Researcher: The target is a VRR-NUC domain-containing protein from Bacteroidota: MKSLEGKLQTECFKWFRYAYPKYKKLFYAIPNGGSRNKIEAKNLKLQGVVPGVSDTCLAVPRNGYHGLYIEFKYGKNDLSDDQEEFLDEVKKQGYATAVVWTFDEFEKVITEYLK

The starting binder is this nanobody, numbered sequentially along its chain: QVQLVESGGGSVQAGGSLRLSCAASGSTLSKYTMAWFRQAPGKGREGVAVIGSKPKYADAVKGRFTISQDNAKNTLYLQMNSLKPEDTAMYYCAAISRYRYDILLFDASAYDYWGQGTQVTVSS

Predicted structure:
Amino acid sequence: MKSLEGKLQTECFKWFRYAYPKYKKLFYAIPNGGSRNKIEAKNLKLQGVVPGVSDTCLAVPRNGYHGLYIEFKYGKNDLSDDQEEFLDEVKKQGYATAVVWTFDEFEKVITEYLK
Amino acid sequence: QVQLVESGGGSVQAGGSLRLSCAASGSTLSKYTMAWFRQAPGKGREGVAVIGSKPKYADAVKGRFTISQDNAKNTLYLQMNSLKPEDTAMYYCAAISRYRYDILLFDASAYDYWGQGTQVTVSS
């Protein structure tokens, strides 16, 4: 992972694992990109890959939410249409969502969610 | 990018009503999660009402205030009924990208765009 988004995500996971070790297995990445661009998208779609699924999920219910999906962005990058649609759909199902561009935003989101 | 201008503030006696407006320009409101915040002297900004997929309200105003949005006029509203002296504050319209911080919607630090505010004064 050479992207600035990937570096941010790595930093956030390192912090999360130190701050909340008991949830280590419940905060996980959803690998929607990278090497998959070399595989025929039709076959991946038939195998259940959904465009726009968020980068990570925290499978811990809190504050009436079933869990929390987090999308990582960096700089001026913003959500794609597929990413916006996915976040809308999980919100309808009772999940919390967040889009974070910085470590400070991530820390604030997690700290508030897990109060 | 989006510019927000509040209006409709003023002085009113307790039990009265006011309707605040927030006119948006430079972008369409449908791209944002919109909120009203308020700030009394010497205090921090506190969330009052948020409109995303559904309206949400701070406990202190629930049942008395109604947030609404008119996309054709690109305008956000706050209908304030049964006003109390403790509602006295500068009221601000705020906006953030629709999916940025679902769980921080009442946290002022989560919002990127702000109006200049409109004063509401409620006398007893």

How does it sit?

Modeller: The prediction finds no reliable placement for it. All structures and outcomes here are computed, with no experiment behind them.

Researcher: What does I103T, in the nanobody's CDR3 loop, do?

Modeller: It is predicted to bind more weakly. Threonine is smaller and more polar than isoleucine, but neither design docks convincingly, so contacts offer no explanation.

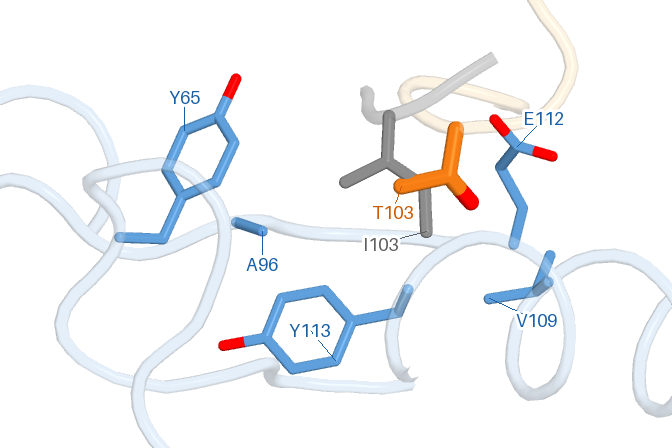
I103T near target Tyr65 and Tyr113, with old side chains gray, new ones orange and target residues blue. Each close-up shows one of several predicted models, with close polar atoms joined by dashes; the text follows the consensus of the predictions, so the two can differ.

Researcher: And R100E+D102G?

Modeller: The modelled interaction gets weaker. One CDR3 charge is reversed and another removed, again without a dependable pose to interpret.

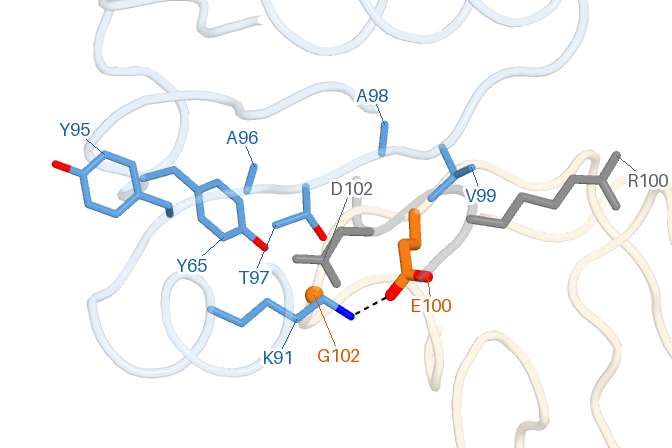
R100E+D102G near target Lys91, Thr97 and Val99.

Researcher: What about Y99P?

Modeller: It is expected to reduce affinity. Proline removes an aromatic ring and constrains the loop, whose placement remains uncertain.

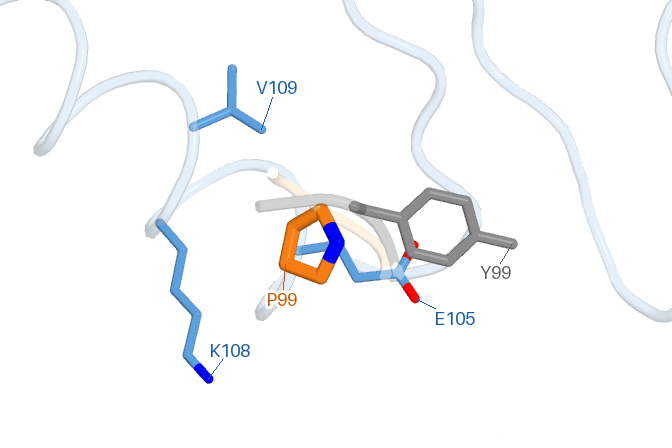
Y99P, with the old binder overlaid on the new pose, near target Glu105, Lys108 and Val109.

Researcher: How does D102N+D107N fare?

Modeller: This mutant is predicted to bind more tightly and becomes the incumbent. A credible pose emerges, with binder Asn102 packing against target Lys91 and Ala96 and hydrogen-bonding to Tyr65, Tyr95 and Thr97. Binder Asn107 makes no lasting contact. Shedding negative charge may suit this acid-rich surface, though neither substitution is tested alone.

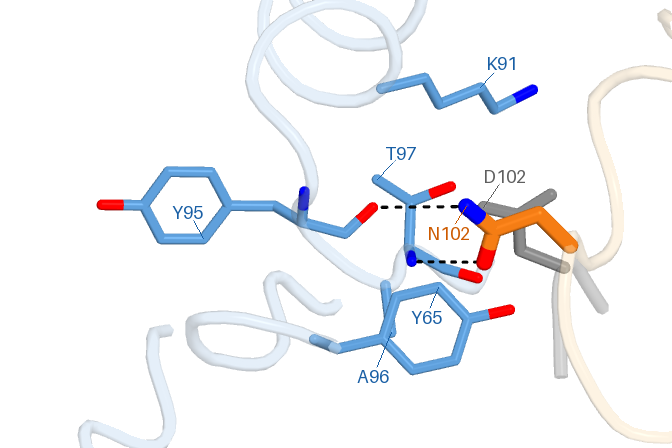
D102N near target Tyr65, Lys91, Tyr95 and Thr97.

Researcher: What if I103L is added?

Modeller: The modelled interaction gets much weaker. Binder Ile103 rests against target Tyr65 and Tyr113, and with leucine the pose becomes unreliable. Side-chain branching seems to matter in this version of the loop.

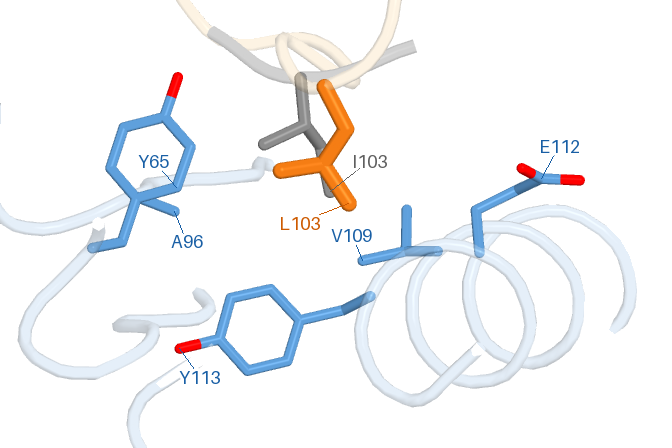
I103L near target Tyr65 and Tyr113.

Researcher: And Y99K+I103L?

Modeller: That is predicted to bind far more weakly. Lysine replaces the ring lying against target Leu79 and Glu84, and no clear pose survives. I103L alone does that too, so lysine's share is unknown.

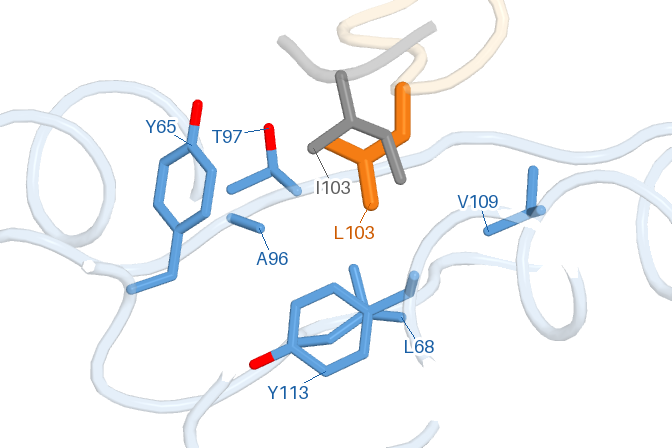
I103L near target Tyr65, Leu68 and Tyr113.

Researcher: What about I103L+L105T+F106L+A110F?

Modeller: It is expected to enhance affinity, and all four substitutions carry forward. Binder Thr105 hydrogen-bonds to target Glu112, where leucine had no stable contact. Binder Phe110 lies across target Lys108, Val109 and Glu112, whereas alanine only grazed Lys108. The binder's Leu103 and Leu106 touch lightly, and its Asn107 gains a hydrogen bond to Glu112. A better grip on this helix plausibly offsets the looser fit at 103.

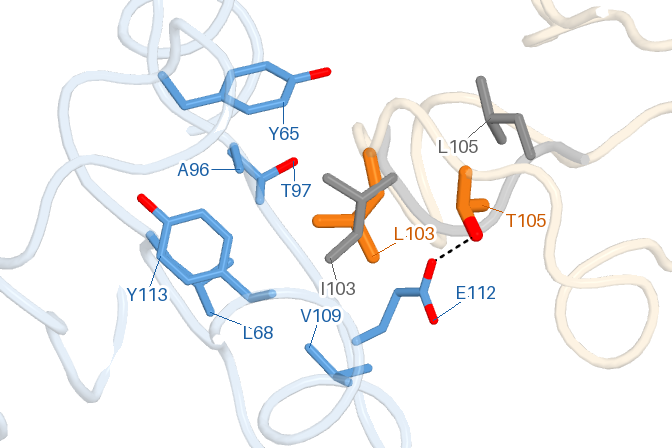
I103L+L105T near target Tyr65, Glu112 and Tyr113.

Researcher: How does R98N+R100N+L106M+S109G compare?

Modeller: The modelled interaction gets much weaker, and the pose becomes uncertain. In the incumbent, Arg100 forms a salt bridge with target Glu105, while the backbones of Arg98 and Ser109 bond to target Lys91 and Lys108. Lost positive charge or glycine's flexibility could be responsible.

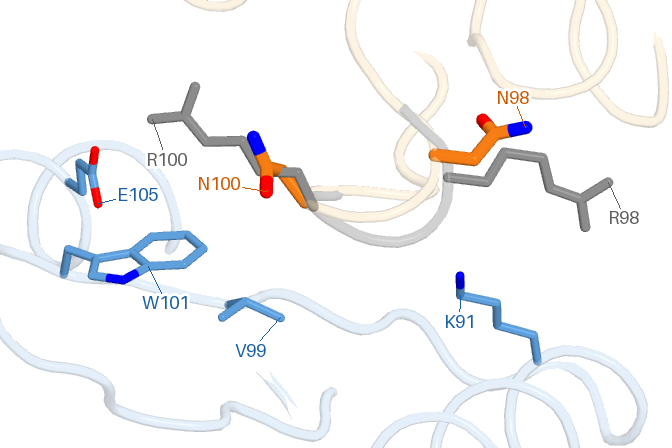
R98N+R100N near target Lys91, Val99, Trp101 and Glu105.

Researcher: And Y101L?

Modeller: It is predicted to bind more tightly, making it the new incumbent. Tyrosine contacts target Ala98 and Val109, while leucine keeps only Ala98. Binder Arg98 gains a salt bridge to target Asp88, albeit near positive Lys91, and binder Arg100 settles against target Trp101. Binder Asn107 loses its hydrogen bond to target Glu112. The smaller side chain may let its neighbours seat better.

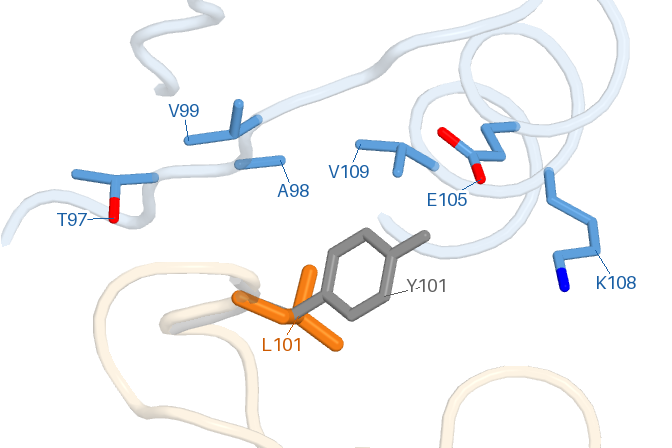
Y101L near target Ala98, Val99 and Val109.

Researcher: What does Y99W+L101W do?

Modeller: It is expected to reduce affinity sharply. Binder Trp99 gives up tyrosine's hydrogen bond to target Asp88 and packs against target Leu79, Val99 and Trp101. The binder's own Trp101 reaches target Val109 and Glu112, but its Arg98 loses the salt bridge. The bulkier rings seem to disturb useful contacts.

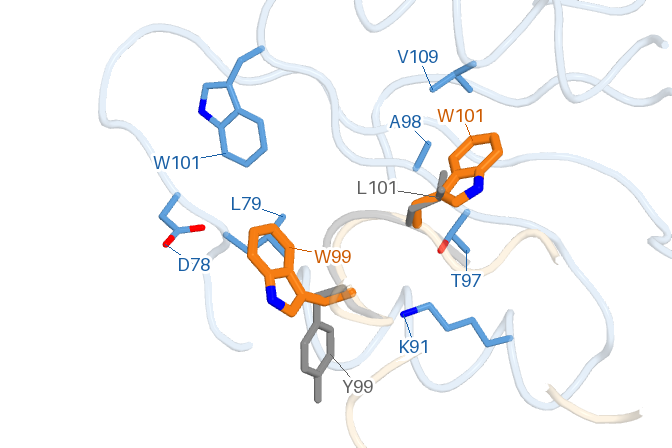
Y99W+L101W near target Leu79, Ala98, Trp101 and Val109.

Researcher: And L103G+T105D+L106F+S109M?

Modeller: That mutant is predicted to bind much more weakly, with no trustworthy pose. Glycine removes the leucine now packed against target Tyr65, Glu112 and Tyr113. Aspartate replaces a hydrogen-bond partner of Glu112 with a like charge, and methionine lacks serine's hydroxyl for bonding to target Lys108. Any of these could contribute.

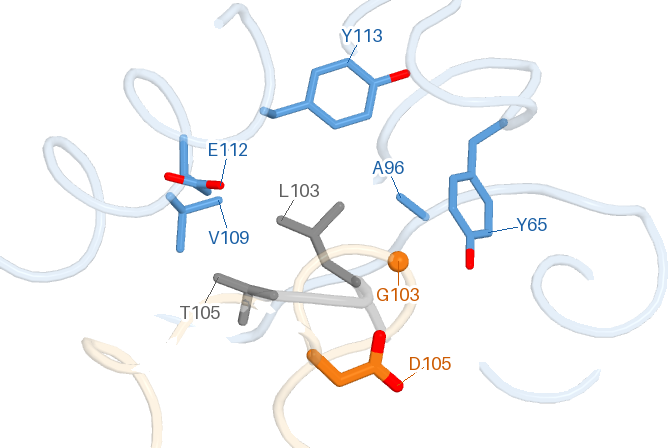
L103G+T105D near target Tyr65, Glu112 and Tyr113.

Researcher: What about R100A+L104I+L106I+N107D?

Modeller: The modelled interaction gets far weaker. The pose shifts, and binder Ala100 lacks arginine's backbone pairing with target Val99 and its packing on Trp101. Binder Ile104 touches target Tyr65 without the former backbone hydrogen bond. Binder Asp107 sits near target Glu112, probably adding repulsion.

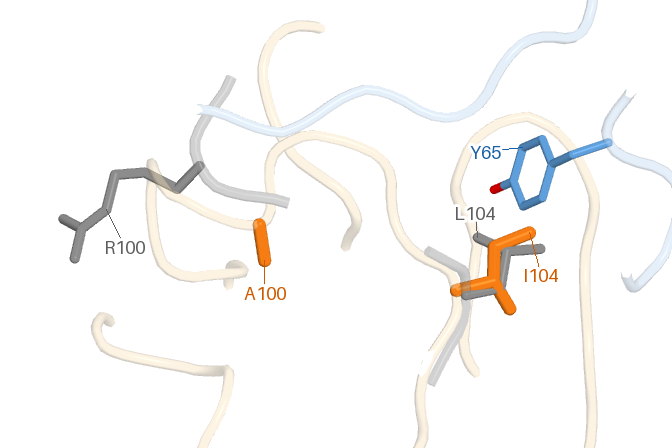
R100A+L104I, with the old binder overlaid on the new pose, near target Tyr65.

Researcher: How does R98K+N102T+S109G+F110Y fare?

Modeller: A large reduction in affinity is expected, and the placement becomes unreliable. Even conservative swaps can matter: threonine lacks the amide with which binder Asn102 reaches target Tyr95's backbone, and tyrosine adds a hydroxyl to the ring lying on target Val109. The individual effects cannot be separated.

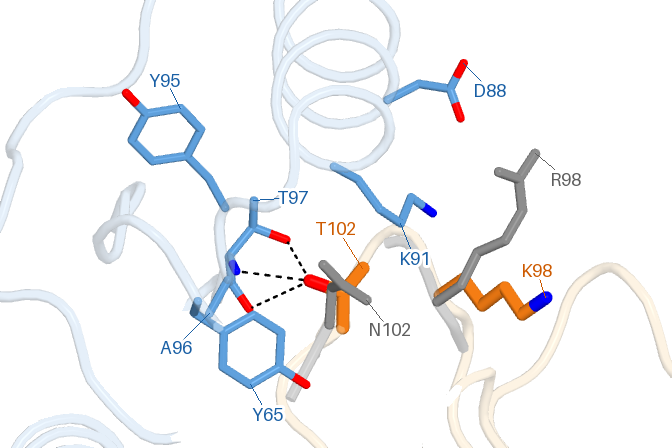
R98K+N102T near target Asp88, Lys91, Tyr95 and Thr97.

Researcher: And Y99P+L101F?

Modeller: It is predicted to bind far more weakly. Binder Pro99 lies against target Glu105 and Val109, leaving tyrosine's site by Leu79, Glu84 and Asp88. Binder Phe101 exchanges target Ala98 for Val109 and Glu112, and binder Arg98 loses its salt bridge. This stretch apparently slips out of place.

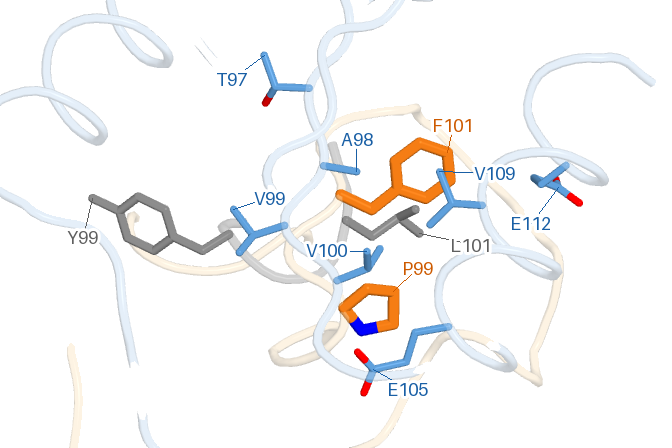
Y99P+L101F, with the old binder overlaid on the new pose, near target Ala98, Glu105 and Val109.

Researcher: What does R98Q do?

Modeller: Predicted affinity is essentially unchanged, so the incumbent stays. Glutamine hydrogen-bonds to target Lys91, while both arginine's salt bridge and binder Tyr99's contacts with target Asp88 disappear. The new bond and relief from repulsion by Lys91 may balance those losses.

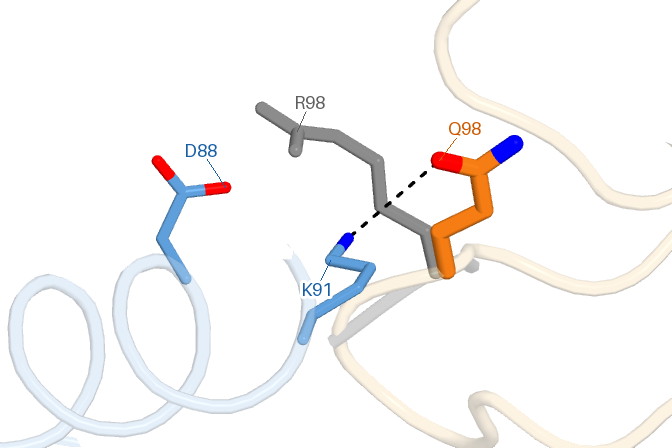
R98Q near target Asp88 and Lys91.

Researcher: And L103D+L106P+N107R+F110Y?

Modeller: The modelled interaction gets much weaker, with no convincing pose. Aspartate puts a charge where leucine meets target Tyr65, Tyr113 and acidic Glu112, a likely mismatch. Proline's rigidity or the other substitutions may also contribute.

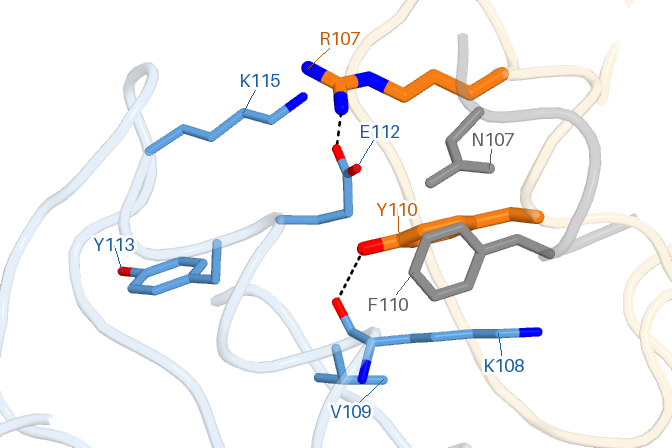
N107R+F110Y near target Lys108, Val109 and Glu112.

Researcher: What about L101F+N107D?

Modeller: It is expected to reduce affinity greatly. Binder Phe101 again leaves target Ala98 for Val109 and Glu112, while binder Asp107 brings negative charge close to Glu112. Both poor ring fit and repulsion are plausible causes.

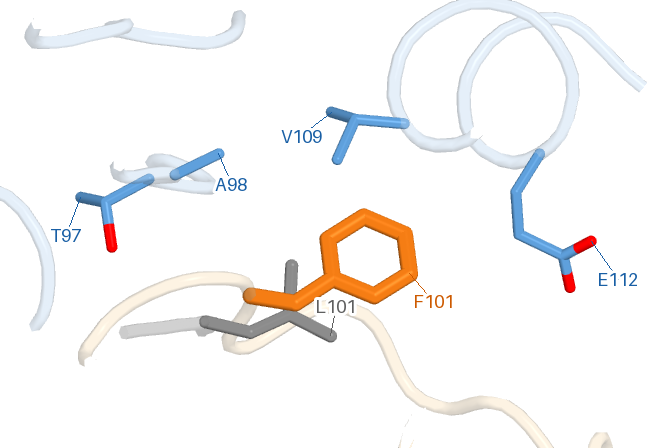
L101F near target Ala98, Val109 and Glu112.

Researcher: Which design comes out best overall?

Modeller: The one carrying Y101L+D102N+I103L+L105T+F106L+D107N+A110F. It has a well-defined modelled interface and is predicted to bind far more tightly than the start.

Its sequence is: QVQLVESGGGSVQAGGSLRLSCAASGSTLSKYTMAWFRQAPGKGREGVAVIGSKPKYADAVKGRFTISQDNAKNTLYLQMNSLKPEDTAMYYCAAISRYRLNLLTLNASFYDYWGQGTQVTVSS

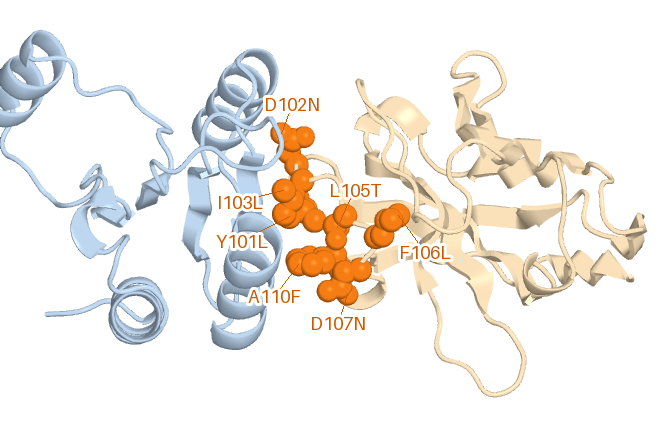
The final complex, with the target pale blue, the binder pale orange and substituted side chains as orange spheres.

Researcher: So what does this target want from a binder?

Modeller: The predictions favor a CDR3 that pairs with the target's strand and grips the helices on either side. Binder Arg100 and Asn102 make backbone hydrogen bonds to target Val99 and Thr97, with leucine preferred over tyrosine between them at 101. Binder Tyr99 supplies a ring against target Leu79 and Glu84 and a hydrogen bond to Asp88. Position 98 accepts arginine or glutamine.

Further along, they favor a hydrophobic residue at binder 103 against target Tyr65 and Tyr113, its best shape depending on the surrounding loop, and a backbone bond from Leu104 to Tyr65. Small hydroxyl side chains at binder 105 and 109 suit target Glu112 and Lys108, and phenylalanine at 110 covers that helix.

They argue against aromatic bulk at binder 101, proline at 99, and acidic residues at 102 or near target Glu112, although the evidence on charge comes entirely from combined substitutions.